# Substitutions in a minibinder against TatB

The target was the preprotein translocase subunit TatB from Bacillota, possibly a single domain of it.

Target sequence: MSENKYFIDARGRNCPEPVLLTRKALNSFSGEKIEVAVDSPTARENVIRMVKNKGYKISVEEKEGEYYLTITR

Starting minibinder: SLYPNHKFFYLLRVVFLFKDDKGRDREDIYDFEIPRKIVKSREDLKRRATRAVTDFFRRMYGPSRPFFAVVYLIGPKGRLSKLVEIRVN

Computed backbone of the complex, before any changes:
């Protein structure tokens, strides 16, 4: 089985900690995608800015006030 | 809006200026939250912001990279006011 999935639960963290968690995952990431869960618009935008600055693609799904971010090469 | 918890947090917008690994000038922006309940004064806020911002930069970009940062306080209506400047050579 491919180990291409990686999930980071960053809900409940004060900004900008979700960025640091995502950055750490990206540094060790060898798969096809990373998913990140955040629970505020501030955290969502911080993560989006960081990953786009690093040249990754990102998509966002909102579920009941939480945001699930999918980051791909 | 990017200001969901102003009642419970000081909200900061931080602009980092530094050179990347290829020597190119970079400008990165991140918003920070500092719980109001732990802050004892405006000077305490500046100290906590400086520590948090410096720690974040070093964790993001490495412990030895020089940088300049302007830390803005985001008011309830979104107006920015300068709180502190940080320079690490």
């Amino acid at each position: 089985m491919s180990e291409n999935k990686y999930f980071i639960d960053a809900r409940g963290r004060n900004c900008p900690e979700p960025v640091l968690l995502t950055r750490k995952a990206l540094n060790s990431f060898s798969g096809e995608k990373i998913e990140v869960a955040v629970d505020s618009p501030t955290a969502r935008e911080n993560v989006i800015r960081m990953v786009k600055n690093k040249g990754y693609k990102i998509s966002v799904e909102e579920k009941e006030g939480e945001y699930y971010l999918t980051i791909t090469r | 809006s990017l200001y969901p918890n102003h009642k419970f947090f000081y909200l900061l917008r931080v602009v980092f200026l530094f050179k990347d690994d290829k020597g190119r000038d970079r400008e990165d922006i991140y918003d920070f939250e500092i719980p109001r309940k732990i802050v004892k004064s405006r000077e305490d806020l500046k100290r906590r912001a400086t520590r948090a911002v410096t720690d974040f930069f070093r964790r993001m970009y490495g412990p030895s990279r020089p940088f300049f940062a302007v830390v803005y306080l985001i008011g309830p209506k979104g107006r920015l006011s300068k709180l502190v400047e940080i320079r690490v050579n």

All structures and binding changes described here were computed predictions, not laboratory measurements.

## 1. Binder positions 32 and 33

The first variant changed Phe32 to Ile and Glu33 to Asn in the binder's second strand. Phe32 had rested on target Pro16, while Glu33 hydrogen-bonded to target Cys15 through both backbone and side chain. The pair was predicted to be tolerated, and the starting design remained the parent sequence.

Ile32 still met Pro16 and Asn33 kept the backbone bond, which suggested that these particular side chains were replaceable.

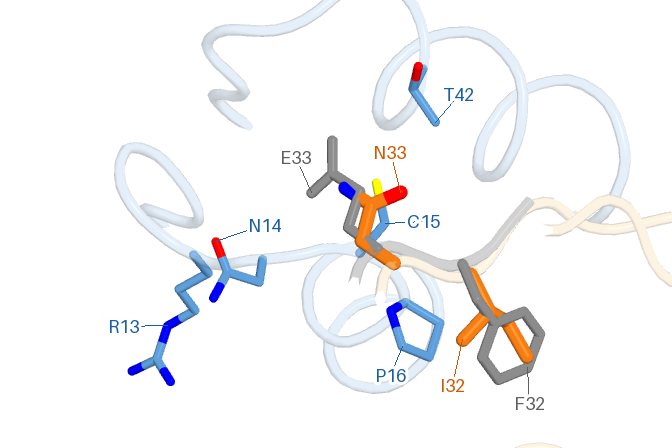
Phe32 to Ile and Glu33 to Asn near target Cys15 and Pro16, with old side chains gray, new ones orange and target residues blue. The close-ups each come from a single predicted structure, whose polar contacts are dashed; the text goes by what most predictions agree on, which may be fewer bonds.

## 2. Binder position 33

Next came Glu33 to Pro, replacing the residue bonded to target Cys15. The predicted effect was positive, and this variant became the parent sequence.

Proline lacks a backbone NH, and the hydrogen bonds disappeared, but its ring lay against target Cys15 and Thr42. Binder Phe32 moved from target Pro16 to Cys15. Nonpolar contact may have compensated for the lost bonds.

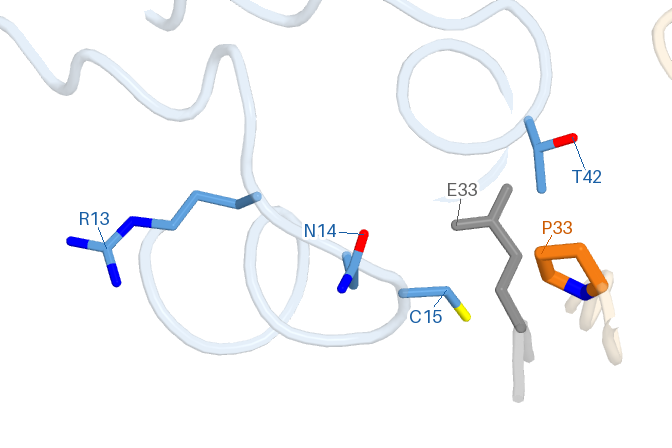
Glu33 to Pro beside target Cys15 and Thr42.

## 3. Binder positions 13, 29, 56 and 59

This variant combined Arg13 to Lys, Ile29 to Met, Phe56 to Met and Arg59 to Tyr. Arg13 and Ile29 had lain near target Arg49. In the binder's helix, Phe56 had covered target Pro16, Val19 and Leu20, and Arg59 had formed a salt bridge with target Glu17. The set was predicted to be severely damaging and was discarded.

The complex could not be modelled reliably, leaving the cause unresolved.

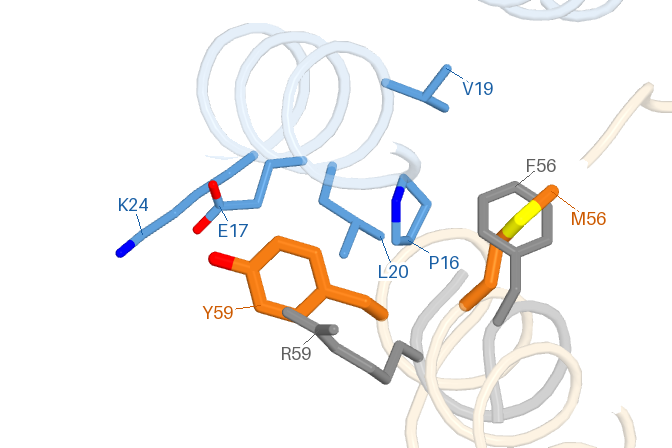
Arg59 to Tyr and Phe56 to Met near target Pro16, Glu17, Val19 and Leu20.

## 4. Binder positions 28 and 79

Asp28 to Glu was paired with Arg79 to Glu. Asp28, in the second strand, had hydrogen-bonded to target Asn53, whereas Arg79, in the fourth, had no lasting target contact. Together they were predicted to be beneficial, and both entered the parent sequence.

The longer Glu28 leaned against Asn53, and Glu79 stayed off the interface. Extra reach may have helped, as might a more negative binder facing a site with several basic residues.

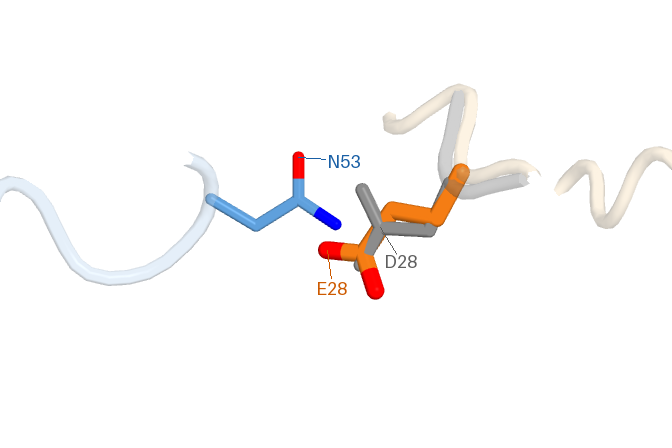
Asp28 to Glu beside target Asn53.

## 5. Binder positions 1 and 28

Ser1 to Phe altered the N-terminus, which had no stable target contact, and Glu28 to Leu altered the partner of target Asn53. The predicted effect was strongly negative, so neither was kept.

Leu28 still touched Asn53 and Phe1 found no partner, so the contacts explained little. Leucine may have suited this polar spot poorly.

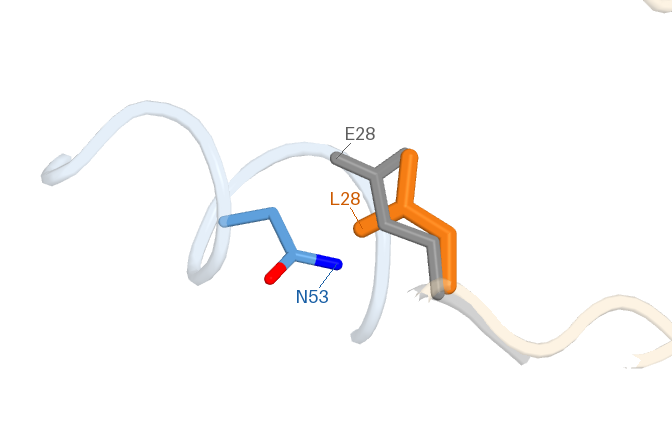
Glu28 to Leu beside target Asn53.

## 6. Binder positions 3, 28, 33 and 59

The substitutions were Tyr3 to Leu, Glu28 to Asp, Pro33 to Glu and Arg59 to Glu. Tyr3 had no regular partner, Glu28 had met target Asn53, Pro33 target Cys15 and Thr42, and Arg59 target Glu17, Leu20 and Arg23. Predicted to be deleterious, the variant was dropped.

Leu3 reached target Asp39 and Ser40, and Glu33 bonded to Cys15. However, Asp28 only grazed Asn53, and salt bridges vanished between binder position 59 and Glu17 and between binder Asp31 and target Arg49. These losses possibly outweighed the gains.

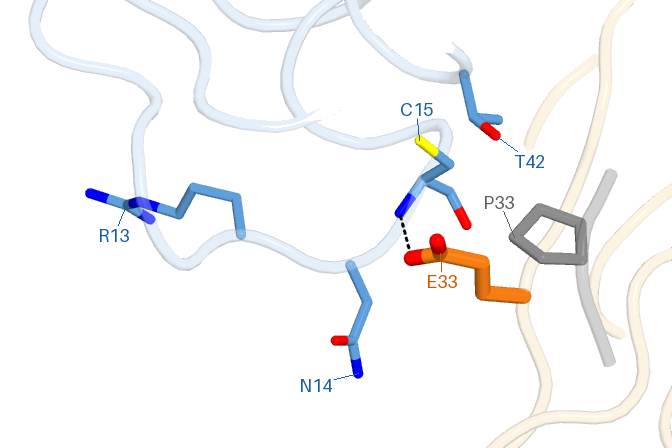
Pro33 to Glu near target Asn14, Cys15 and Thr42.

## 7. Binder position 24

Arg24 to Glu reversed a charge in the second strand, at a residue without lasting target contact. It was predicted to be neutral and was not adopted.

Glu24 also stayed clear of the target, so adding negative charge was evidently not enough in itself.

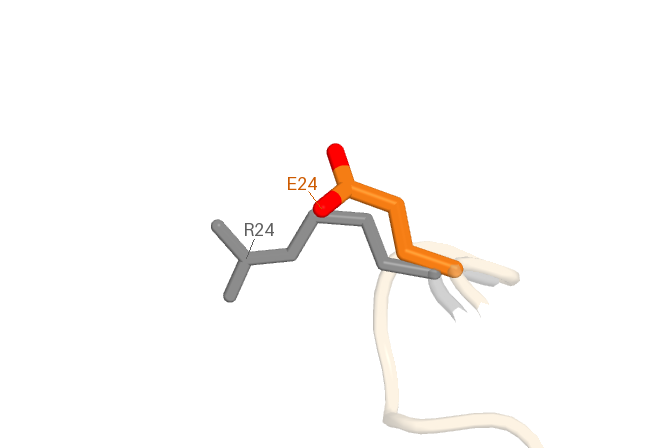
Arg24 to Glu, with no target residue close enough to draw.

## 8. Binder position 56

Phe56 to Val shrank the helix residue that spanned target Pro16, Val19 and Leu20. This substitution was predicted to be damaging, and Phe56 was retained.

The binder shifted, leaving Val56 against target Cys15 and Pro16 and separating binder Glu28 from target Asn53. Valine was probably too small to cover the hydrophobic patch and hold the orientation.

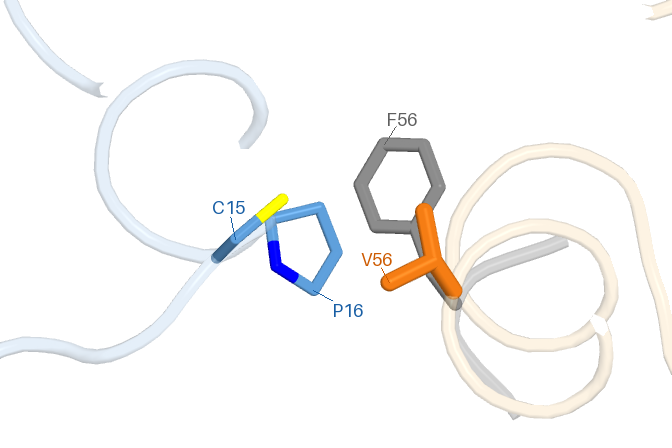
Phe56 to Val near target Cys15 and Pro16, with the old binder superposed on the new pose.

## 9. Binder position 32

Phe32, which in the parent sequence lay against target Cys15, was changed to Asn. A large negative effect was predicted, and the substitution was rejected.

Asn32 hardly reached Cys15, and neighbouring binder Pro33 lost target Thr42. Since isoleucine had been tolerated in variant 1, the position seemed to need hydrophobic bulk, though not necessarily a ring.

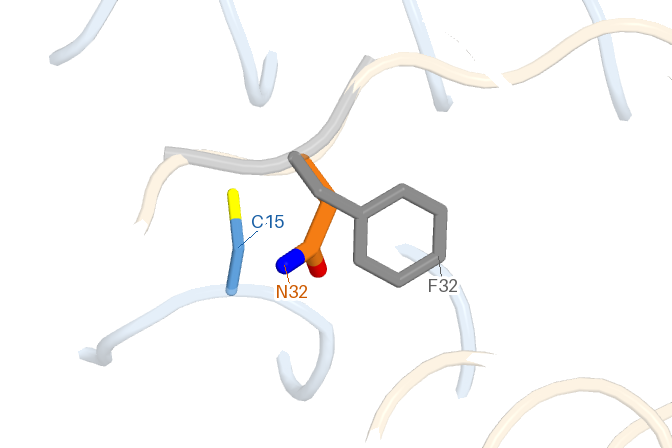
Phe32 to Asn beside target Cys15.

## 10. Binder positions 1, 3, 31 and 60

This variant carried Ser1 to Asn, Tyr3 to Met, Asp31 to Asn and Met60 to Gln. Ser1 and Tyr3 had no persistent contacts. Asp31 had a backbone bond to target Asn46 and a salt bridge with target Arg49, while Met60 touched target Leu20 and Arg23. The combination was predicted to be highly deleterious and went no further.

No trustworthy binding mode emerged. Losing the charge at 31 or the nonpolar side chain at 60 could have contributed.

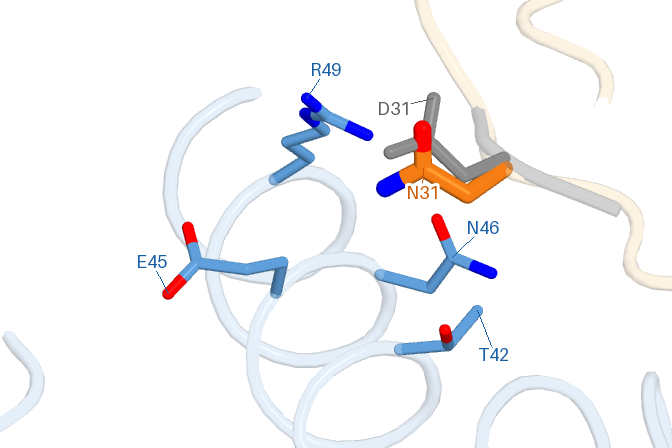
Asp31 to Asn near target Asn46 and Arg49, with the variant superposed on the earlier pose.

## 11. Binder position 33

Pro33 to Glu, on its own, replaced the ring that touched target Cys15 and Thr42. The reversal was predicted to be neutral, and the parent sequence kept proline.

Glu33 restored the hydrogen bonds to Cys15, binder Phe32 returned to target Pro16, and binder Tyr30 regained target Val19. The two arrangements appeared comparable in this background, despite proline's earlier advantage.

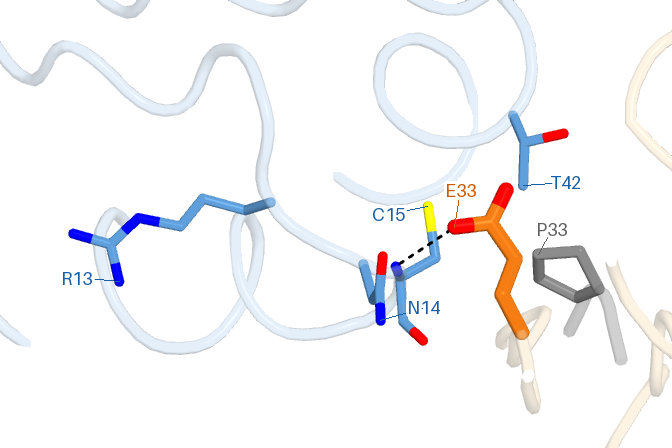
Pro33 to Glu beside target Cys15 and Thr42.

## 12. Binder positions 10, 29, 31 and 33

Tyr10 to Val, in the first strand, accompanied Ile29 to Tyr, Asp31 to Ile and Pro33 to Glu. Tyr10 had no steady partner, and Ile29 only brushed target Arg49. Asp31 had engaged target Asn46 and Arg49, and Pro33 target Cys15 and Thr42. The variant was predicted to be advantageous and became the parent sequence.

Tyr29 lay against Arg49 and hydrogen-bonded to it, as suits a ring bearing a hydroxyl. Ile31 gave up the salt bridge but kept the backbone bond to Asn46 and touched Thr42. Glu33 bonded to Cys15, and Val10 made no contact. Binder Arg13 no longer sat near the like-charged Arg49, although binder Arg59 lost its bridge to target Glu17. Positions 29 and 31 were plausible contributors, but neither was tested alone.

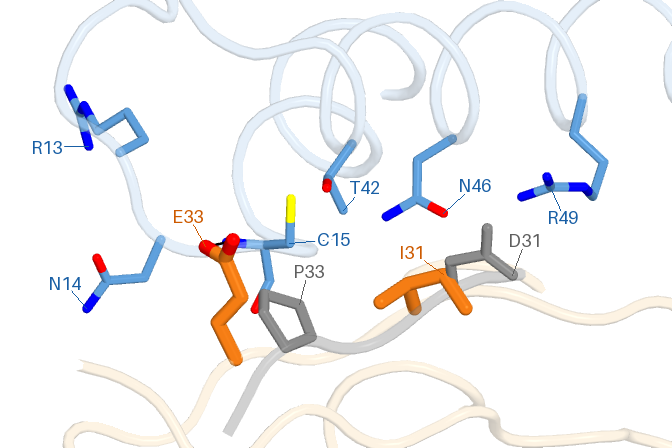
Asp31 to Ile and Pro33 to Glu near target Cys15, Thr42, Asn46 and Arg49.

## 13. Binder positions 5, 29, 32 and 56

Here the substitutions were Asn5 to Gln, Tyr29 to Phe, Phe32 to Tyr and Phe56 to Tyr. Asn5, in a loop, had skimmed target Ser40, Tyr29 had bonded to target Arg49, and the phenylalanines had shared the patch around target Pro16. The predicted effect was sharply negative, and none was retained.

Gln5 bonded to target Thr42 and the rings kept their partners, though Phe29 now bonded to Arg49 through its backbone. Such similar contacts gave no clear explanation. Removing a useful hydroxyl while adding others against a nonpolar surface may have been costly.

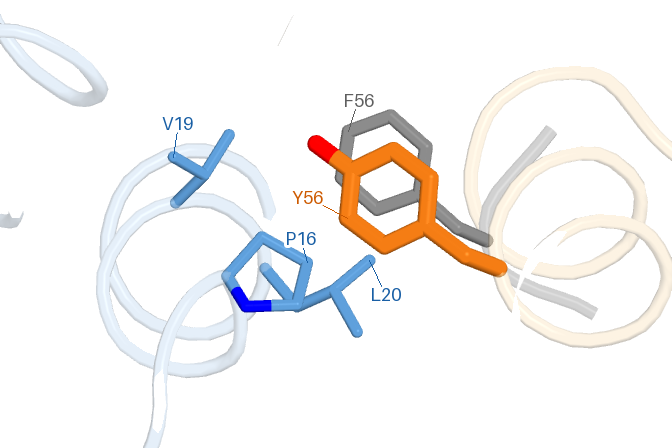
Phe56 to Tyr against target Pro16, Val19 and Leu20.

## 14. Binder position 60

Met60 to Gln affected a helix residue nestled among target Val19, Leu20, Arg23 and Met50. It was predicted to be deleterious, so methionine stayed.

Gln60 touched only Arg23. Although similar in length, its polar amide probably could not replace methionine against the hydrophobic residues.

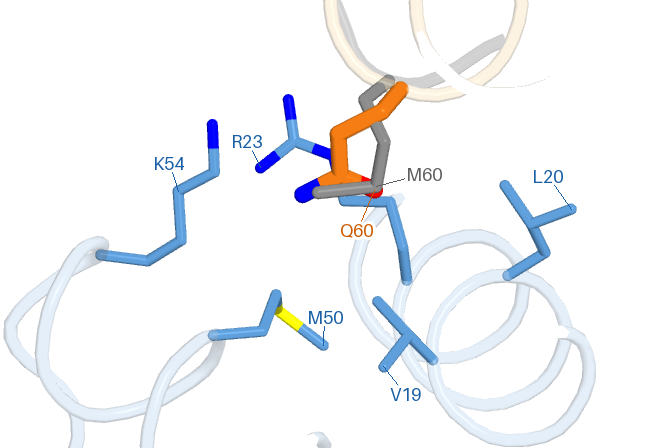
Met60 to Gln near target Val19, Leu20, Arg23 and Met50.

## 15. Binder positions 28 and 29

Glu28 to Asp and Tyr29 to Ile restored the starting residues opposite target Asn53 and Arg49, respectively. The pair was predicted to be damaging and was set aside.

Asp28 scarcely reached Asn53. Ile29 still touched Arg49 but could bond only through its backbone, and binder Arg13 again approached that positive charge. Both observations fitted a preference for longer side chains with polar tips.

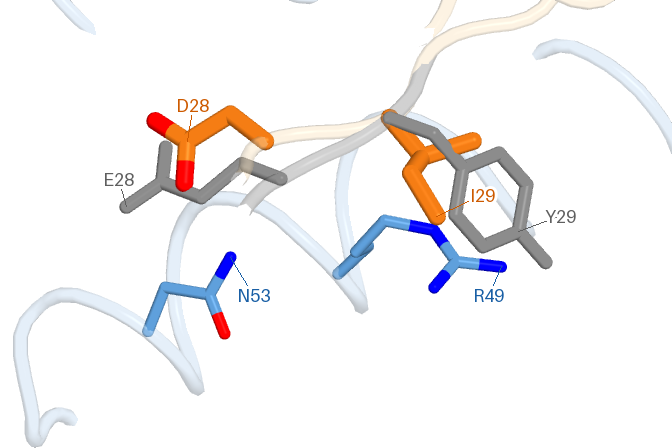
Tyr29 to Ile and Glu28 to Asp beside target Arg49 and Asn53.

## 16. Binder positions 26, 30, 35 and 56

Arg26 to Glu, Tyr30 to Phe, Pro35 to Leu and Phe56 to Met were introduced together. Arg26 and Pro35 had lightly touched target Asn53 and Asn14, respectively. Tyr30 had met target Val19, Asn46 and Met50, and Phe56 target Pro16, Val19 and Leu20. The variant was predicted to be very damaging and was abandoned.

The binder moved. Glu26 and Leu35 had no partners, Phe30 kept only Asn46, Met56 kept only Pro16, and binder Glu33 lost its backbone bond to target Cys15. Poorer coverage of the hydrophobic patch was a likely cause.

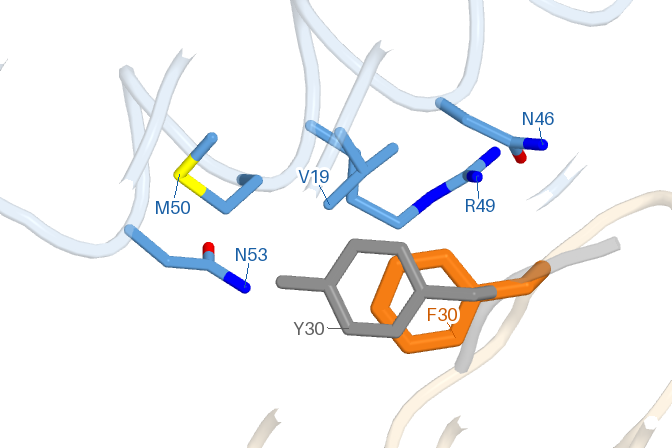
Tyr30 to Phe near target Val19, Asn46 and Met50.

## 17. Binder position 3

Tyr3 to Ser removed a loop ring that just reached target Thr42. The substitution was predicted to be tolerated, leaving the parent sequence unchanged.

Ser3 made no lasting contact, implying that the glancing touch had mattered little.

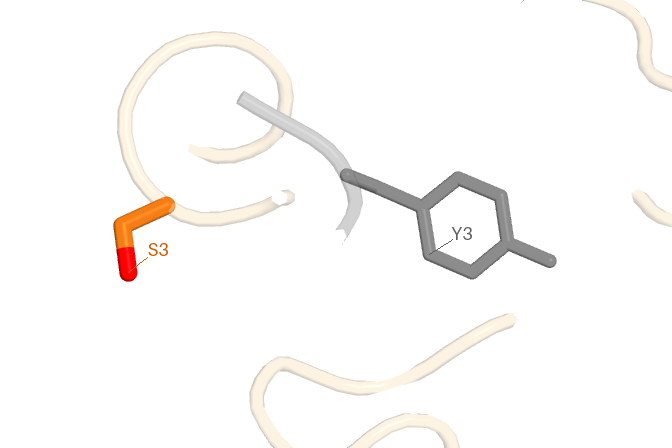
Tyr3 to Ser, with the old binder superposed on the new pose and no target residue close enough to draw.

## 18. Binder positions 24, 29, 31 and 46

This variant combined Arg24 to Glu, Tyr29 to Ile, Ile31 to Asp and Lys46 to Glu. Arg24 and the helix residue Lys46 had been off the interface. Tyr29 had engaged target Arg49, and Ile31 target Thr42 and Asn46. The predicted effect was negative, and the parent sequence stood.

Neither glutamate found a partner. Ile29 lacked the bond to Arg49, Asp31 lost Thr42, and binder Arg13 neared Arg49. These changes probably outweighed the restored salt bridge between binder Arg59 and target Glu17.

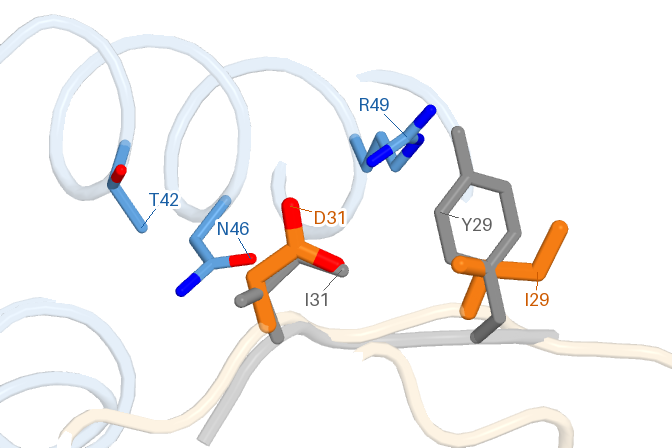
Ile31 to Asp and Tyr29 to Ile near target Thr42, Asn46 and Arg49.

## 19. Binder positions 29, 33, 56 and 60

Tyr29 to Glu and Glu33 to Val changed the partners of target Arg49 and Cys15, while Phe56 to Ala and Met60 to Tyr changed residues covering target Val19 and Leu20. The set was predicted to be strongly deleterious and was not kept.

In a shifted pose, Glu29 hardly touched Arg49 despite their opposite charges, though Val33 kept the backbone bond to Cys15. Ala56 only grazed Leu20, and Tyr60 met target Glu17, Leu20 and Leu21. Reshaping the helix face probably unseated the binder.

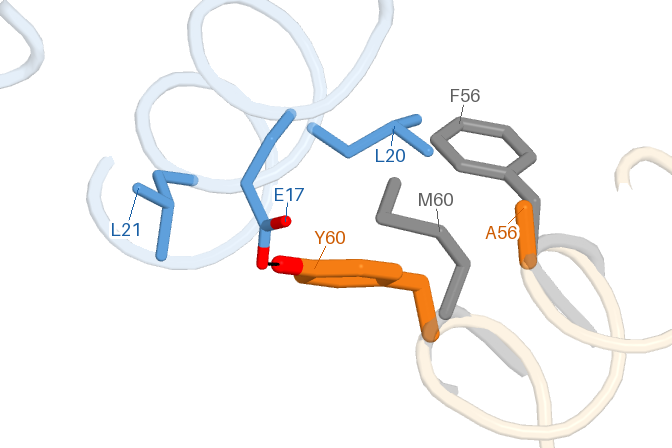
Met60 to Tyr and Phe56 to Ala near target Glu17, Leu20 and Leu21, with the old binder superposed on the new pose.

## What the predictions favored

Variant 12 was best overall, with a confidently modelled interface and much better predicted binding than the starting design. It carried Tyr10 to Val, Asp28 to Glu, Ile29 to Tyr, Asp31 to Ile and Arg79 to Glu.

Final sequence: SLYPNHKFFVLLRVVFLFKDDKGRDREEYYIFEIPRKIVKSREDLKRRATRAVTDFFRRMYGPSRPFFAVVYLIGPKGELSKLVEIRVN

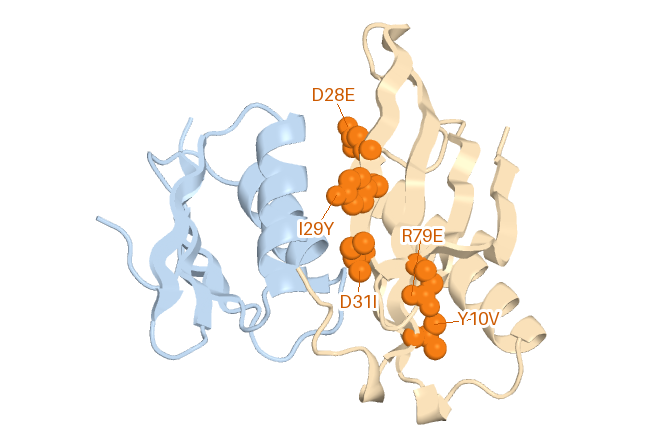
The final complex, with the target pale blue, the binder pale orange and side chains differing from the start as orange spheres.

The predictions favored large, mostly nonpolar side chains over target Pro16, Val19, Leu20 and Met50, supplied by binder Tyr30, Phe32, Phe56 and Met60. Single substitutions argued most directly against a small residue at 56 or a polar amide at 32 or 60.

Along the binder's second strand, they favored Glu28 reaching target Asn53, Tyr29 bonding to target Arg49, and Ile31 touching target Thr42 while its backbone bonded to target Asn46, although these preferences came from combined substitutions. Position 33 accepted either glutamate bonding to target Cys15 or proline resting against it. Binder positions 3 and 24 mattered little, and the salt bridges from 31 and 59 appeared dispensable. Above all, the predictions favored keeping the hydrophobic patch covered and avoiding smaller or more polar side chains there.